Substitutions in a minibinder against Mini-ribonuclease 3

The target is Mini-ribonuclease 3 from Eubacteriales: MSSEQKLEYIHPSVLAFLGDAAYELHVRRAMIDTGEFHSDMLHRKAVHFVRAESQAIAIKALLPELSEEEQALVKRARNKKVSSQPRHADPVSYKWATAFEALLGYWVLKGEDEKVKEVSLRAMEIIRKSRVPERCPQKGEPAPQKEDSHE

The starting binder has 66 residues in three helices: QSEEEYARDLGQVLFGKVMRAVEGGLEDKAEAIRNIRKEYRDLDDETWDRAARYLLEFLKEEEENQ

Co-folded model of the target and the binder:
């Protein structure tokens, strides 16, 4: 089968599966480049860049710079049915994050490794400059009414 | 300190990883969880356990919505 023809038929979740690994490689590389060598801290710092809200911000900012073919891929991946509608997950951000990773996976399969690296680093810069609302550093020690809603 | 919020955010990241593998037909949920545990083996057990609890809650919600 021709590799060029197969890329258009690959399920977006498969592309995103690959793109997730590719993006995280560059996120972790960038964290190490700042001097972080403790692996648990690397995972903690990486969450800011890999969480769906952050990825959604990055791909929305990148979208106008993409070719028509790439924009069509992003739109197809974004329009895939959301697998979950729980109040604990943001389905709009999840759709966009999947599209971001599908785009990266698409480039990986095309062998465009430099573009994957450049766009991953660009995405991190967009996320850093966007001042995505902080979720992790919040003081959550007040006892919310979670026991009623959980059981 | 925000350990609980971090664990929840990580749980959402893990949920996305599992569902991408499952929806892509690459792995079943059990395989995906095992592979992710190996990827995150460097996290301390307490942090992992908290995040995994959120992951399992999100997976249960997803199954109920099918």
């Amino acid at each position: 089968m021709s590799s060029e023809q197969k890329l258009e038929y690959i399920h977006p979740s498969v592309l995103a599966f690959l793109g997730d690994a590719a993006y995280e490689l560059h996120v972790r590389r960038a964290m190490i480049d700042t001097g972080e060598f403790h692996s648990d801290m690397l995972h903690r710092k990486a969450v800011h860049f890999v969480r769906a809200e952050s990825q959604a911000i990055a791909i929305k900012a990148l979208l106008p710079e993409l070719s028509e073919e790439e924009q069509a891929l992003v739109k197809r991946a974004r329009n895939k049915k959301v697998s979950s509608q729980p109040r604990h997950a943001d389905p709009v951000s999840y759709k966009w994050a999947t599209a971001f990773e599908a785009l990266l996976g698409y480039w990986v399969l095309k062998g465009e490794d430099e573009k994957v690296k450049e766009v991953s680093l660009r995405a991190m810069e967009i996320i850093r400059k966007s001042r995505v609302p902080e979720r992790c550093p919040q003081k959550g020690e007040p006892a919310p009414q979670k026991e009623d809603s959980h059981e | 300190q925000s350990e609980e919020e971090y664990a929840r955010d990580l749980g959402q990241v893990l949920f996305g990883k599992v569902m991408r593998a499952v929806e892509g037909g690459l792995e079943d949920k059990a395989e995906a969880i095992r592979n992710i545990r190996k990827e995150y083996r460097d996290l301390d057990d307490e942090t992992w356990d908290r995040a995994a609890r959120y992951l399992l809650e999100f997976l249960k919600e997803e199954e109920e919505n099918q």

The site is largely helical. It includes the target's Phe17 and Val47, the acidic Asp20, Glu24, Asp40 and Glu101, the basic Arg44 and Arg51, and a loop carrying Ser84 and His88. All structures and outcomes here reflect how a predictive model sees the interface, and none comes from an experiment. Substitutions are always in the binder, and each variant is compared with the running best, initially the starting design.

1. Y40D/E57Q is computed to be unfavorable and is dropped. The binder's Tyr40, in helix 2, lies against target His43, while Glu57 in helix 3 has no stable contact. The variant cannot be placed reliably. Losing the aromatic ring is a plausible cause, though the substitutions are not tested separately.

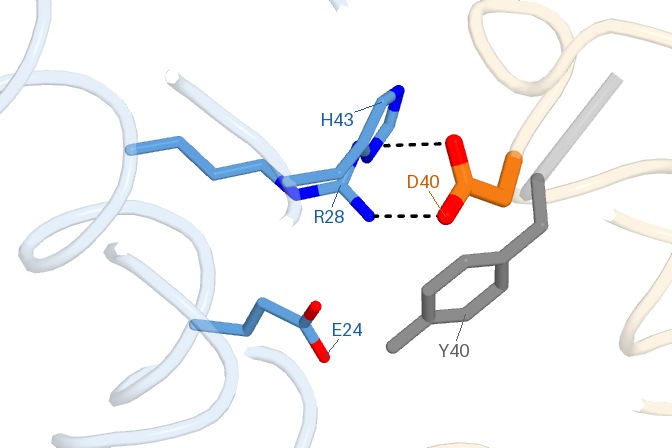
Y40D near target Glu24, Arg28 and His43, with the old side chain in gray, the new one in orange and target residues in blue. The close-ups each come from a single predicted structure, whose polar contacts are dashed; only those that persist from model to model count as bonds in the text.

2. R8L leaves predicted binding about the same and is not kept. In helix 1, Arg8 rests on target His88 and hydrogen-bonds to its backbone. Leucine keeps neither interaction, which suggests that they contribute little.

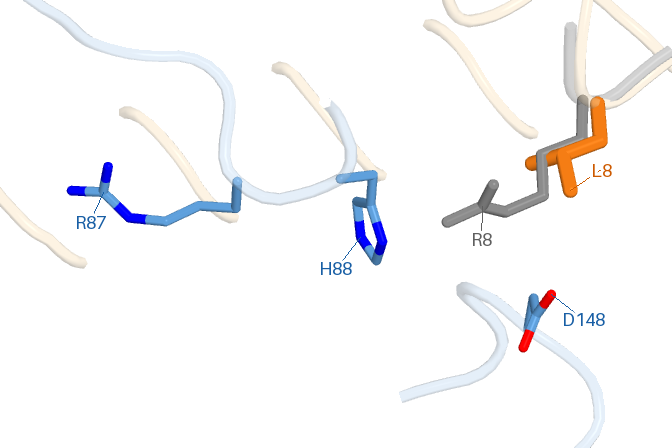
R8L with target Arg87, His88 and Asp148.

3. Y6F is predicted to boost binding and becomes the running best. Like the tyrosine, Phe6 in helix 1 sits against target Arg44 and Val47, and it also reaches target Arg135. A ring without a hydroxyl may better suit the valine and the nonpolar stems of the arginines.

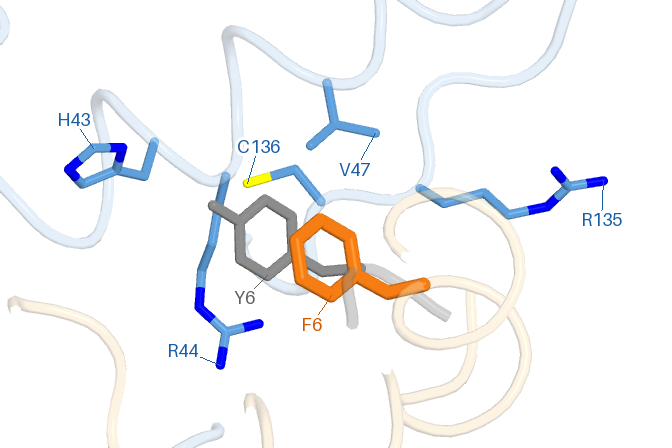
Y6F among target His43, Arg44, Val47, Arg135 and Cys136.

4. E3K/D42F is expected to be a much weaker binder and is discarded. Glu3 in helix 1 forms a salt bridge with target Arg44, and the binder's loop residue Asp42 touches and hydrogen-bonds to target Ser39. The variant has no dependable pose. Lysine would face a like charge and phenylalanine cannot make the side-chain hydrogen bond, so either could be responsible.

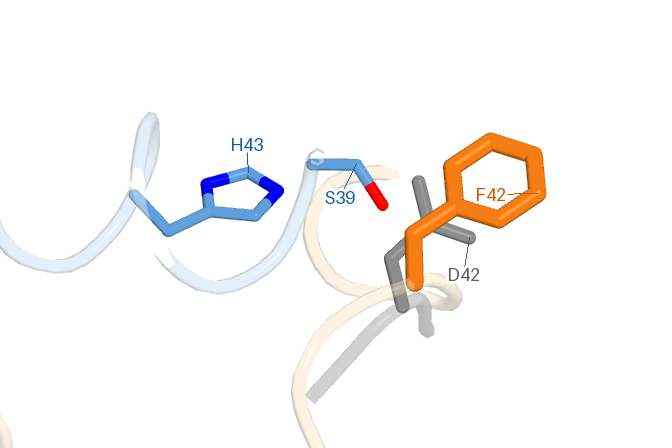
D42F beside target Ser39 and His43.

5. R20E/D42E is computed to be strongly unfavorable and is not retained. Arg20 in helix 1 contacts target Ala16 and forms salt bridges with target Asp20 and Glu101. No reliable pose emerges, probably because glutamate turns that attraction into repulsion. Lengthening the binder's Asp42, which bonds to target Ser39, may also contribute.

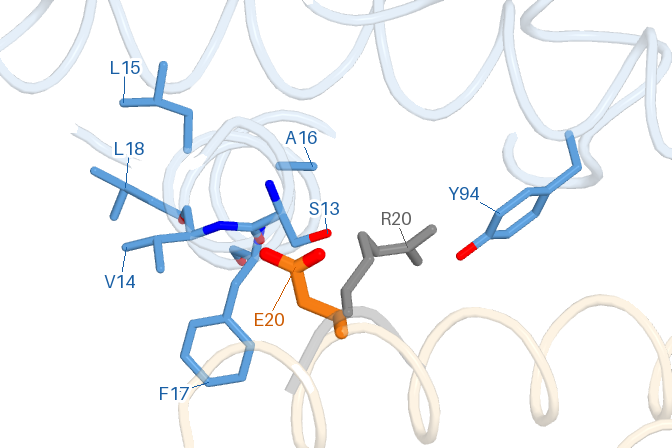
R20E, with the variant overlaid on the earlier design's pose, near target Ser13, Ala16, Phe17 and Tyr94.

6. E23R/E27A is predicted to diminish binding sharply and is set aside. Glu23 in helix 1 hydrogen-bonds to target Ser13, whereas arginine rests against that serine and bonds to target Ser84. In the following binder loop, alanine loses Glu27's faint contact with target Phe17, and elsewhere the binder's Glu61 meets target Arg87. These modest shifts do not readily explain so large a decline.

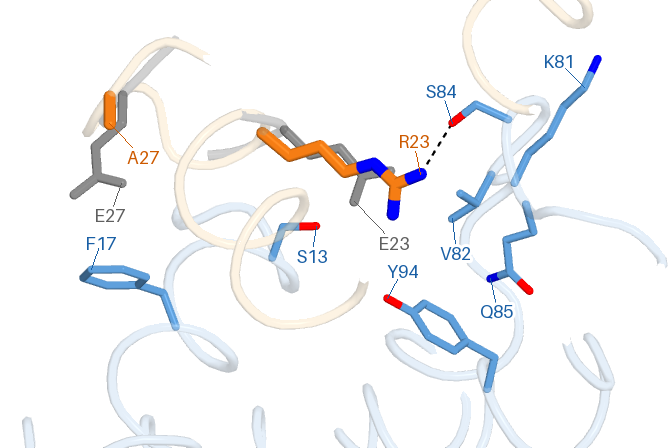
E23R/E27A near target Ser13, Phe17, Ser84 and Tyr94.

7. R20H/E62Y is expected to be a stronger binder and takes over as the running best. The binder's His20 gives up arginine's salt bridges but lies against target Ala16, Phe17 and Thr98 and hydrogen-bonds to target Glu101. In helix 3, Tyr62 keeps the contact with target Ser84 and adds a backbone hydrogen bond to it. Closer packing may outweigh the lost charge pairs, which include binder Glu5 with target Arg135, but neither substitution can be credited alone.

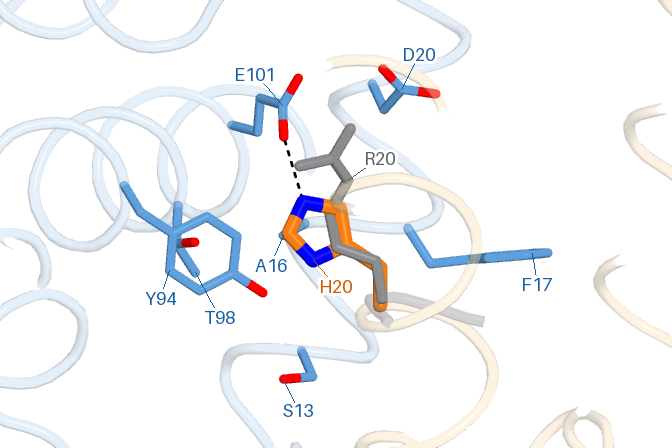
R20H among target Ala16, Phe17, Asp20, Thr98 and Glu101.

8. D44S is computed to be favorable and is carried forward. The binder's loop residue Asp44 has no lasting contact, although in the starting design it lies near target Asp40. Serine hydrogen-bonds to that aspartate through both side chain and backbone, so a neutral donor appears to suit it better than another acid. Nearby, binder Tyr40 gains hydrogen bonds to target Glu24 and Arg28, and binder Asp42 to target Ser39.

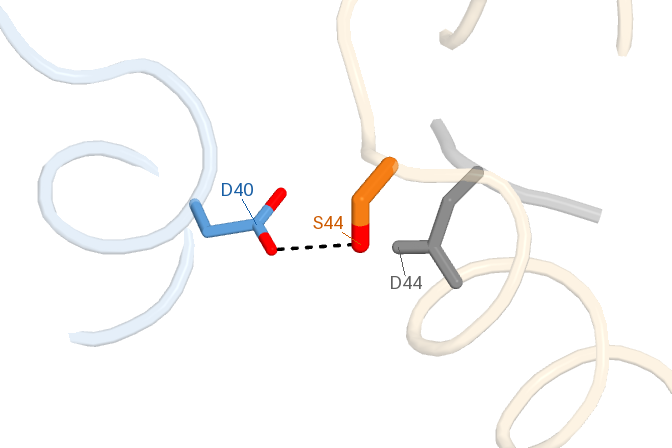
D44S next to target Asp40.

9. L10F is predicted to diminish binding, so leucine stays. Both side chains sit on target Val47 from helix 1. The binder's Asp9 gains a salt bridge to target Arg135, while its Glu61 loses contact with target His88. The larger ring finds no new partner and may shift the binder's seating.

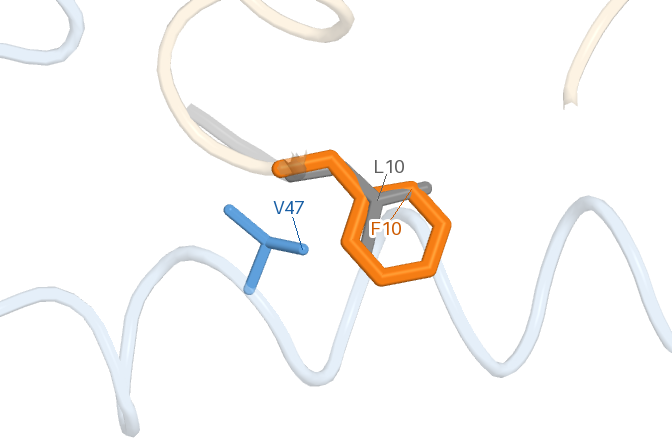
L10F against target Val47.

10. Q12E/G16N/D45P is predicted to boost binding, and all three substitutions enter the running best. In helix 1, Asn16 settles against target Tyr94, which glycine only grazes, and Glu12 skims target His88 and Ala89 as glutamine does. Position 45 makes no steady contact before or after, though proline may stabilize the start of helix 3. Binder Asp42 now bonds to target Ser39 through the backbone, and binder Tyr40 loses its bond to target Arg28. The added packing is a plausible source of the gain, but it is not isolated.

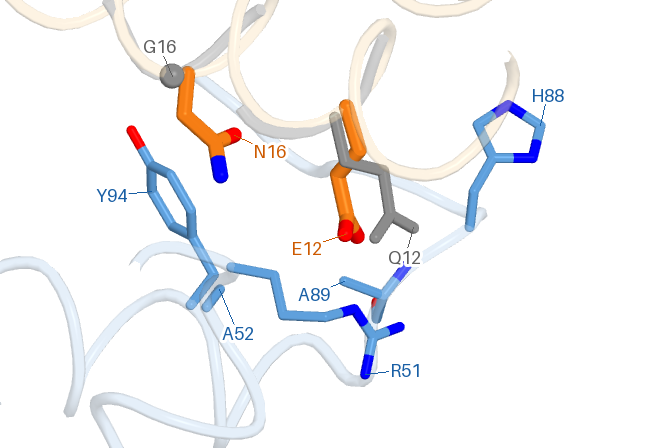
Q12E/G16N near target His88, Ala89 and Tyr94.

11. R8S/A21L/N65E is expected to be a weaker binder and is dropped. In helix 1, Ser8 loses arginine's now marginal contact with target His88, and Leu21 meets target Phe17 as alanine does. Glu65, at the end of helix 3, newly brushes the target loop from Ser84 to Arg87. The binder's Leu26 loses contact with target Val14, perhaps displaced by the bulkier Leu21, though the cause is unresolved.

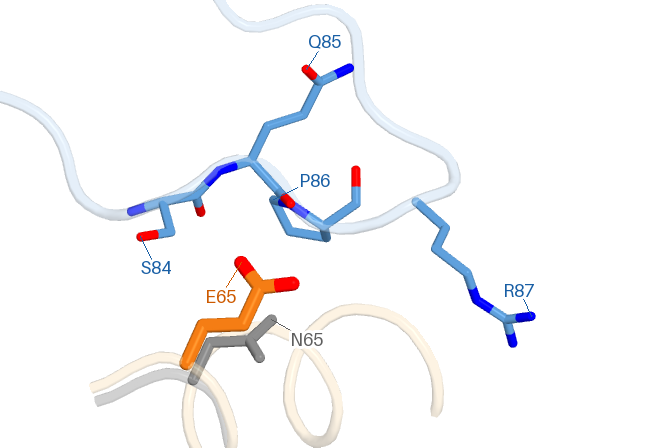
N65E beside target Ser84, Gln85, Pro86 and Arg87.

12. H20E is computed to be strongly unfavorable, and histidine is retained. In the running best, the binder's His20 lies on target Ala16 and Phe17 and hydrogen-bonds to target Thr98. With glutamate, the pose becomes uncertain. As in variant 5, repulsion from target Asp20 and Glu101 is the likely reason, and here no other substitution is involved.

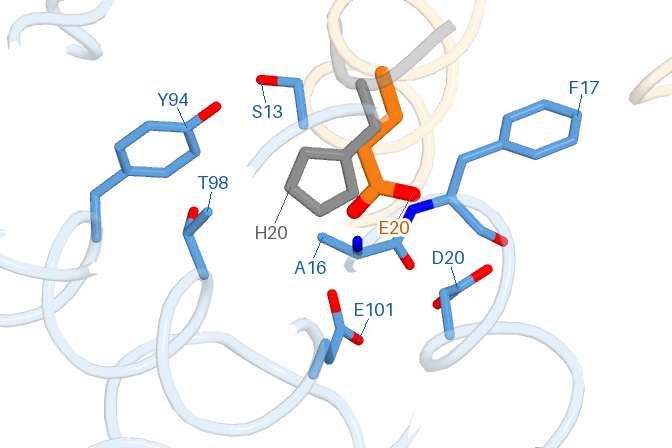
H20E, with the variant overlaid on the earlier design's pose, among target Ala16, Phe17, Asp20, Thr98 and Glu101.

13. E3D/D49N/E63A is predicted to diminish binding and is not kept. The binder's Asp3 preserves the salt bridge to target Arg44, and positions 49 and 63 in helix 3 have no stable contact in either form. Binder Leu10 and Leu26 lose their packing on target Val47 and Val14, respectively, suggesting an indirect effect.

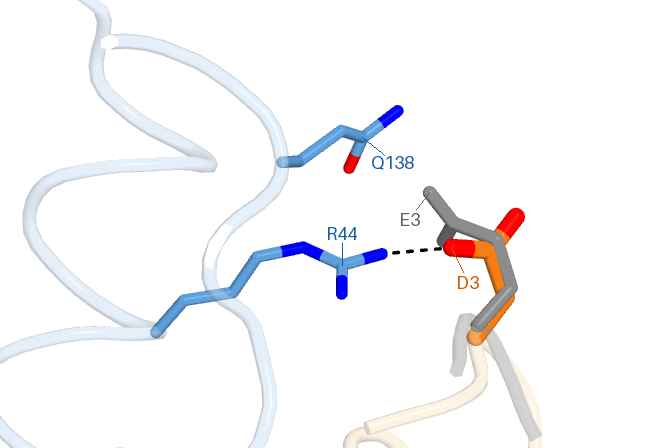
E3D with target Arg44 and Gln138.

14. E63A alone is expected to be a much weaker binder and is discarded. Neither side chain holds a contact with the target, yet binder Asp9 slips off target Val47 and binder Leu26 off target Val14. Glu63 may support the binder's own fold, but the contacts explain neither the size of the loss nor why it exceeds that of variant 13.

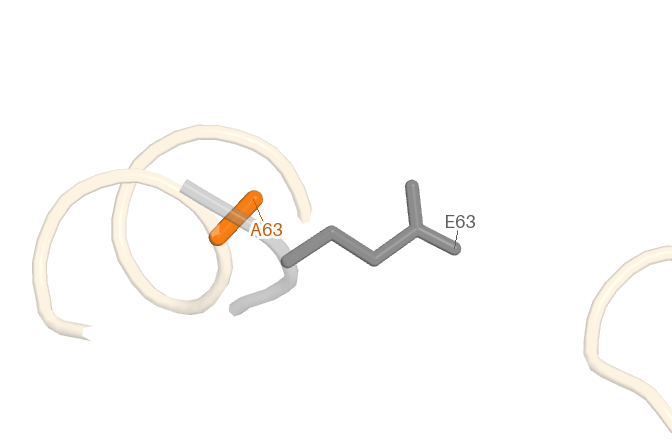
E63A, with no target residue close enough to be drawn.

15. D49N alone is computed to be neutral, and the running best stands. This helix 3 position stays out of steady contact. Binder Phe15 gains contact with target His88 and binder Glu23 a hydrogen bond to target Tyr94, without evident benefit.

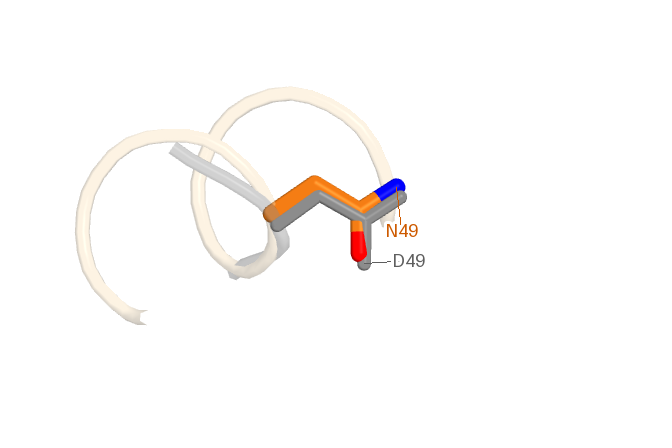
D49N, with no target residue close enough to be drawn.

16. E3D alone leaves predicted binding essentially unchanged and is not adopted. The shorter acid still pairs with target Arg44, so charge seems to matter more than length. Together, the single substitutions point to E63A as the main liability in variant 13.

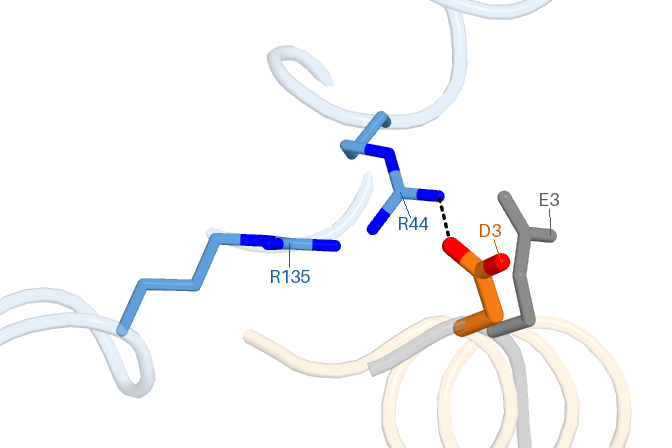
E3D with target Arg44 and Arg135.

17. E27M is computed to be about neutral and is not carried forward. Methionine in this binder loop packs against target Phe17, which glutamate only brushes. Binder Asp42 gains a hydrogen bond to target Ser39 and binder Asp9 loses contact with target Val47, so the changes may offset each other.

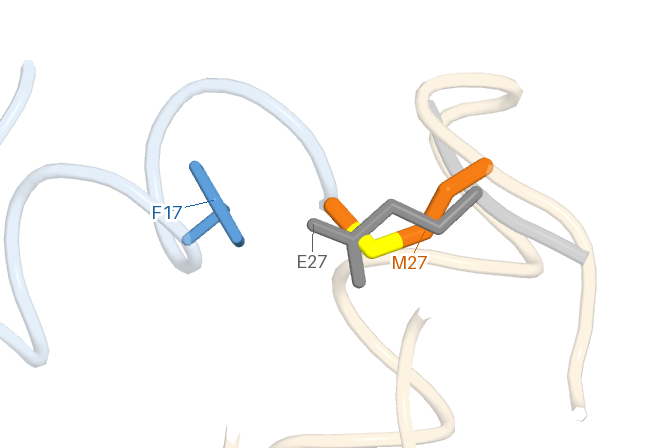
E27M against target Phe17.

The overall best is variant 10, which carries Y6F/Q12E/G16N/R20H/D44S/D45P/E62Y. It has a confidently modelled interface and is expected to be a much stronger binder than the starting design: QSEEEFARDLGEVLFNKVMHAVEGGLEDKAEAIRNIRKEYRDLSPETWDRAARYLLEFLKEYEENQ

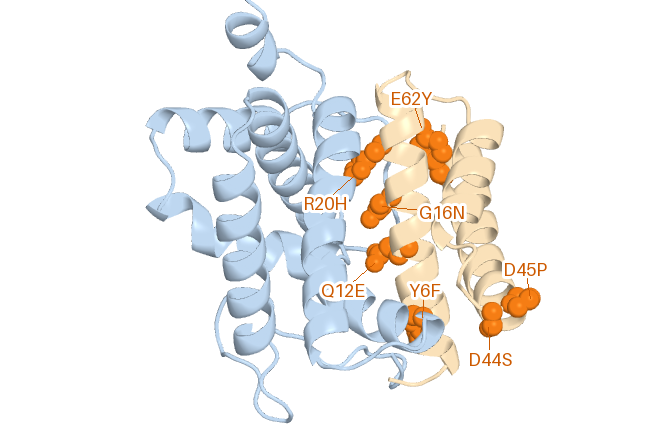
The final complex, with the target in pale blue, the binder in pale orange and side chains that differ from the start as orange spheres.

The predictions favor a binder whose first helix carries most of the interface. Phe6 and Leu10 cover target Val47, Val13 meets target Val50 and Arg51, and Ala21 and the loop residue Leu26 rest on target Phe17. Charges are complementary: either acid at binder position 3 pairs with target Arg44, Asp9 with target Arg51, and Lys17 with target Asp20 and Glu24. Binder position 20 suits a hydrogen-bond donor that also packs, such as histidine or arginine.

Beyond that helix, the predictions favor serine at binder position 44 to bond with target Asp40, while binder Tyr40 and Asp42 hold target His43 and Ser39. Binder Asn16 against target Tyr94 and binder Tyr62 against target Ser83 and Ser84 both belong to favorable combinations, though their separate contributions are unknown.

The computed results argue most clearly against glutamate at binder position 20, alanine at 63 despite its distance from the target, and phenylalanine at 10. Lysine at 3, arginine at 23, aspartate at 40 and larger side chains at 21 or 42 are also suspect, but each appears only alongside other substitutions.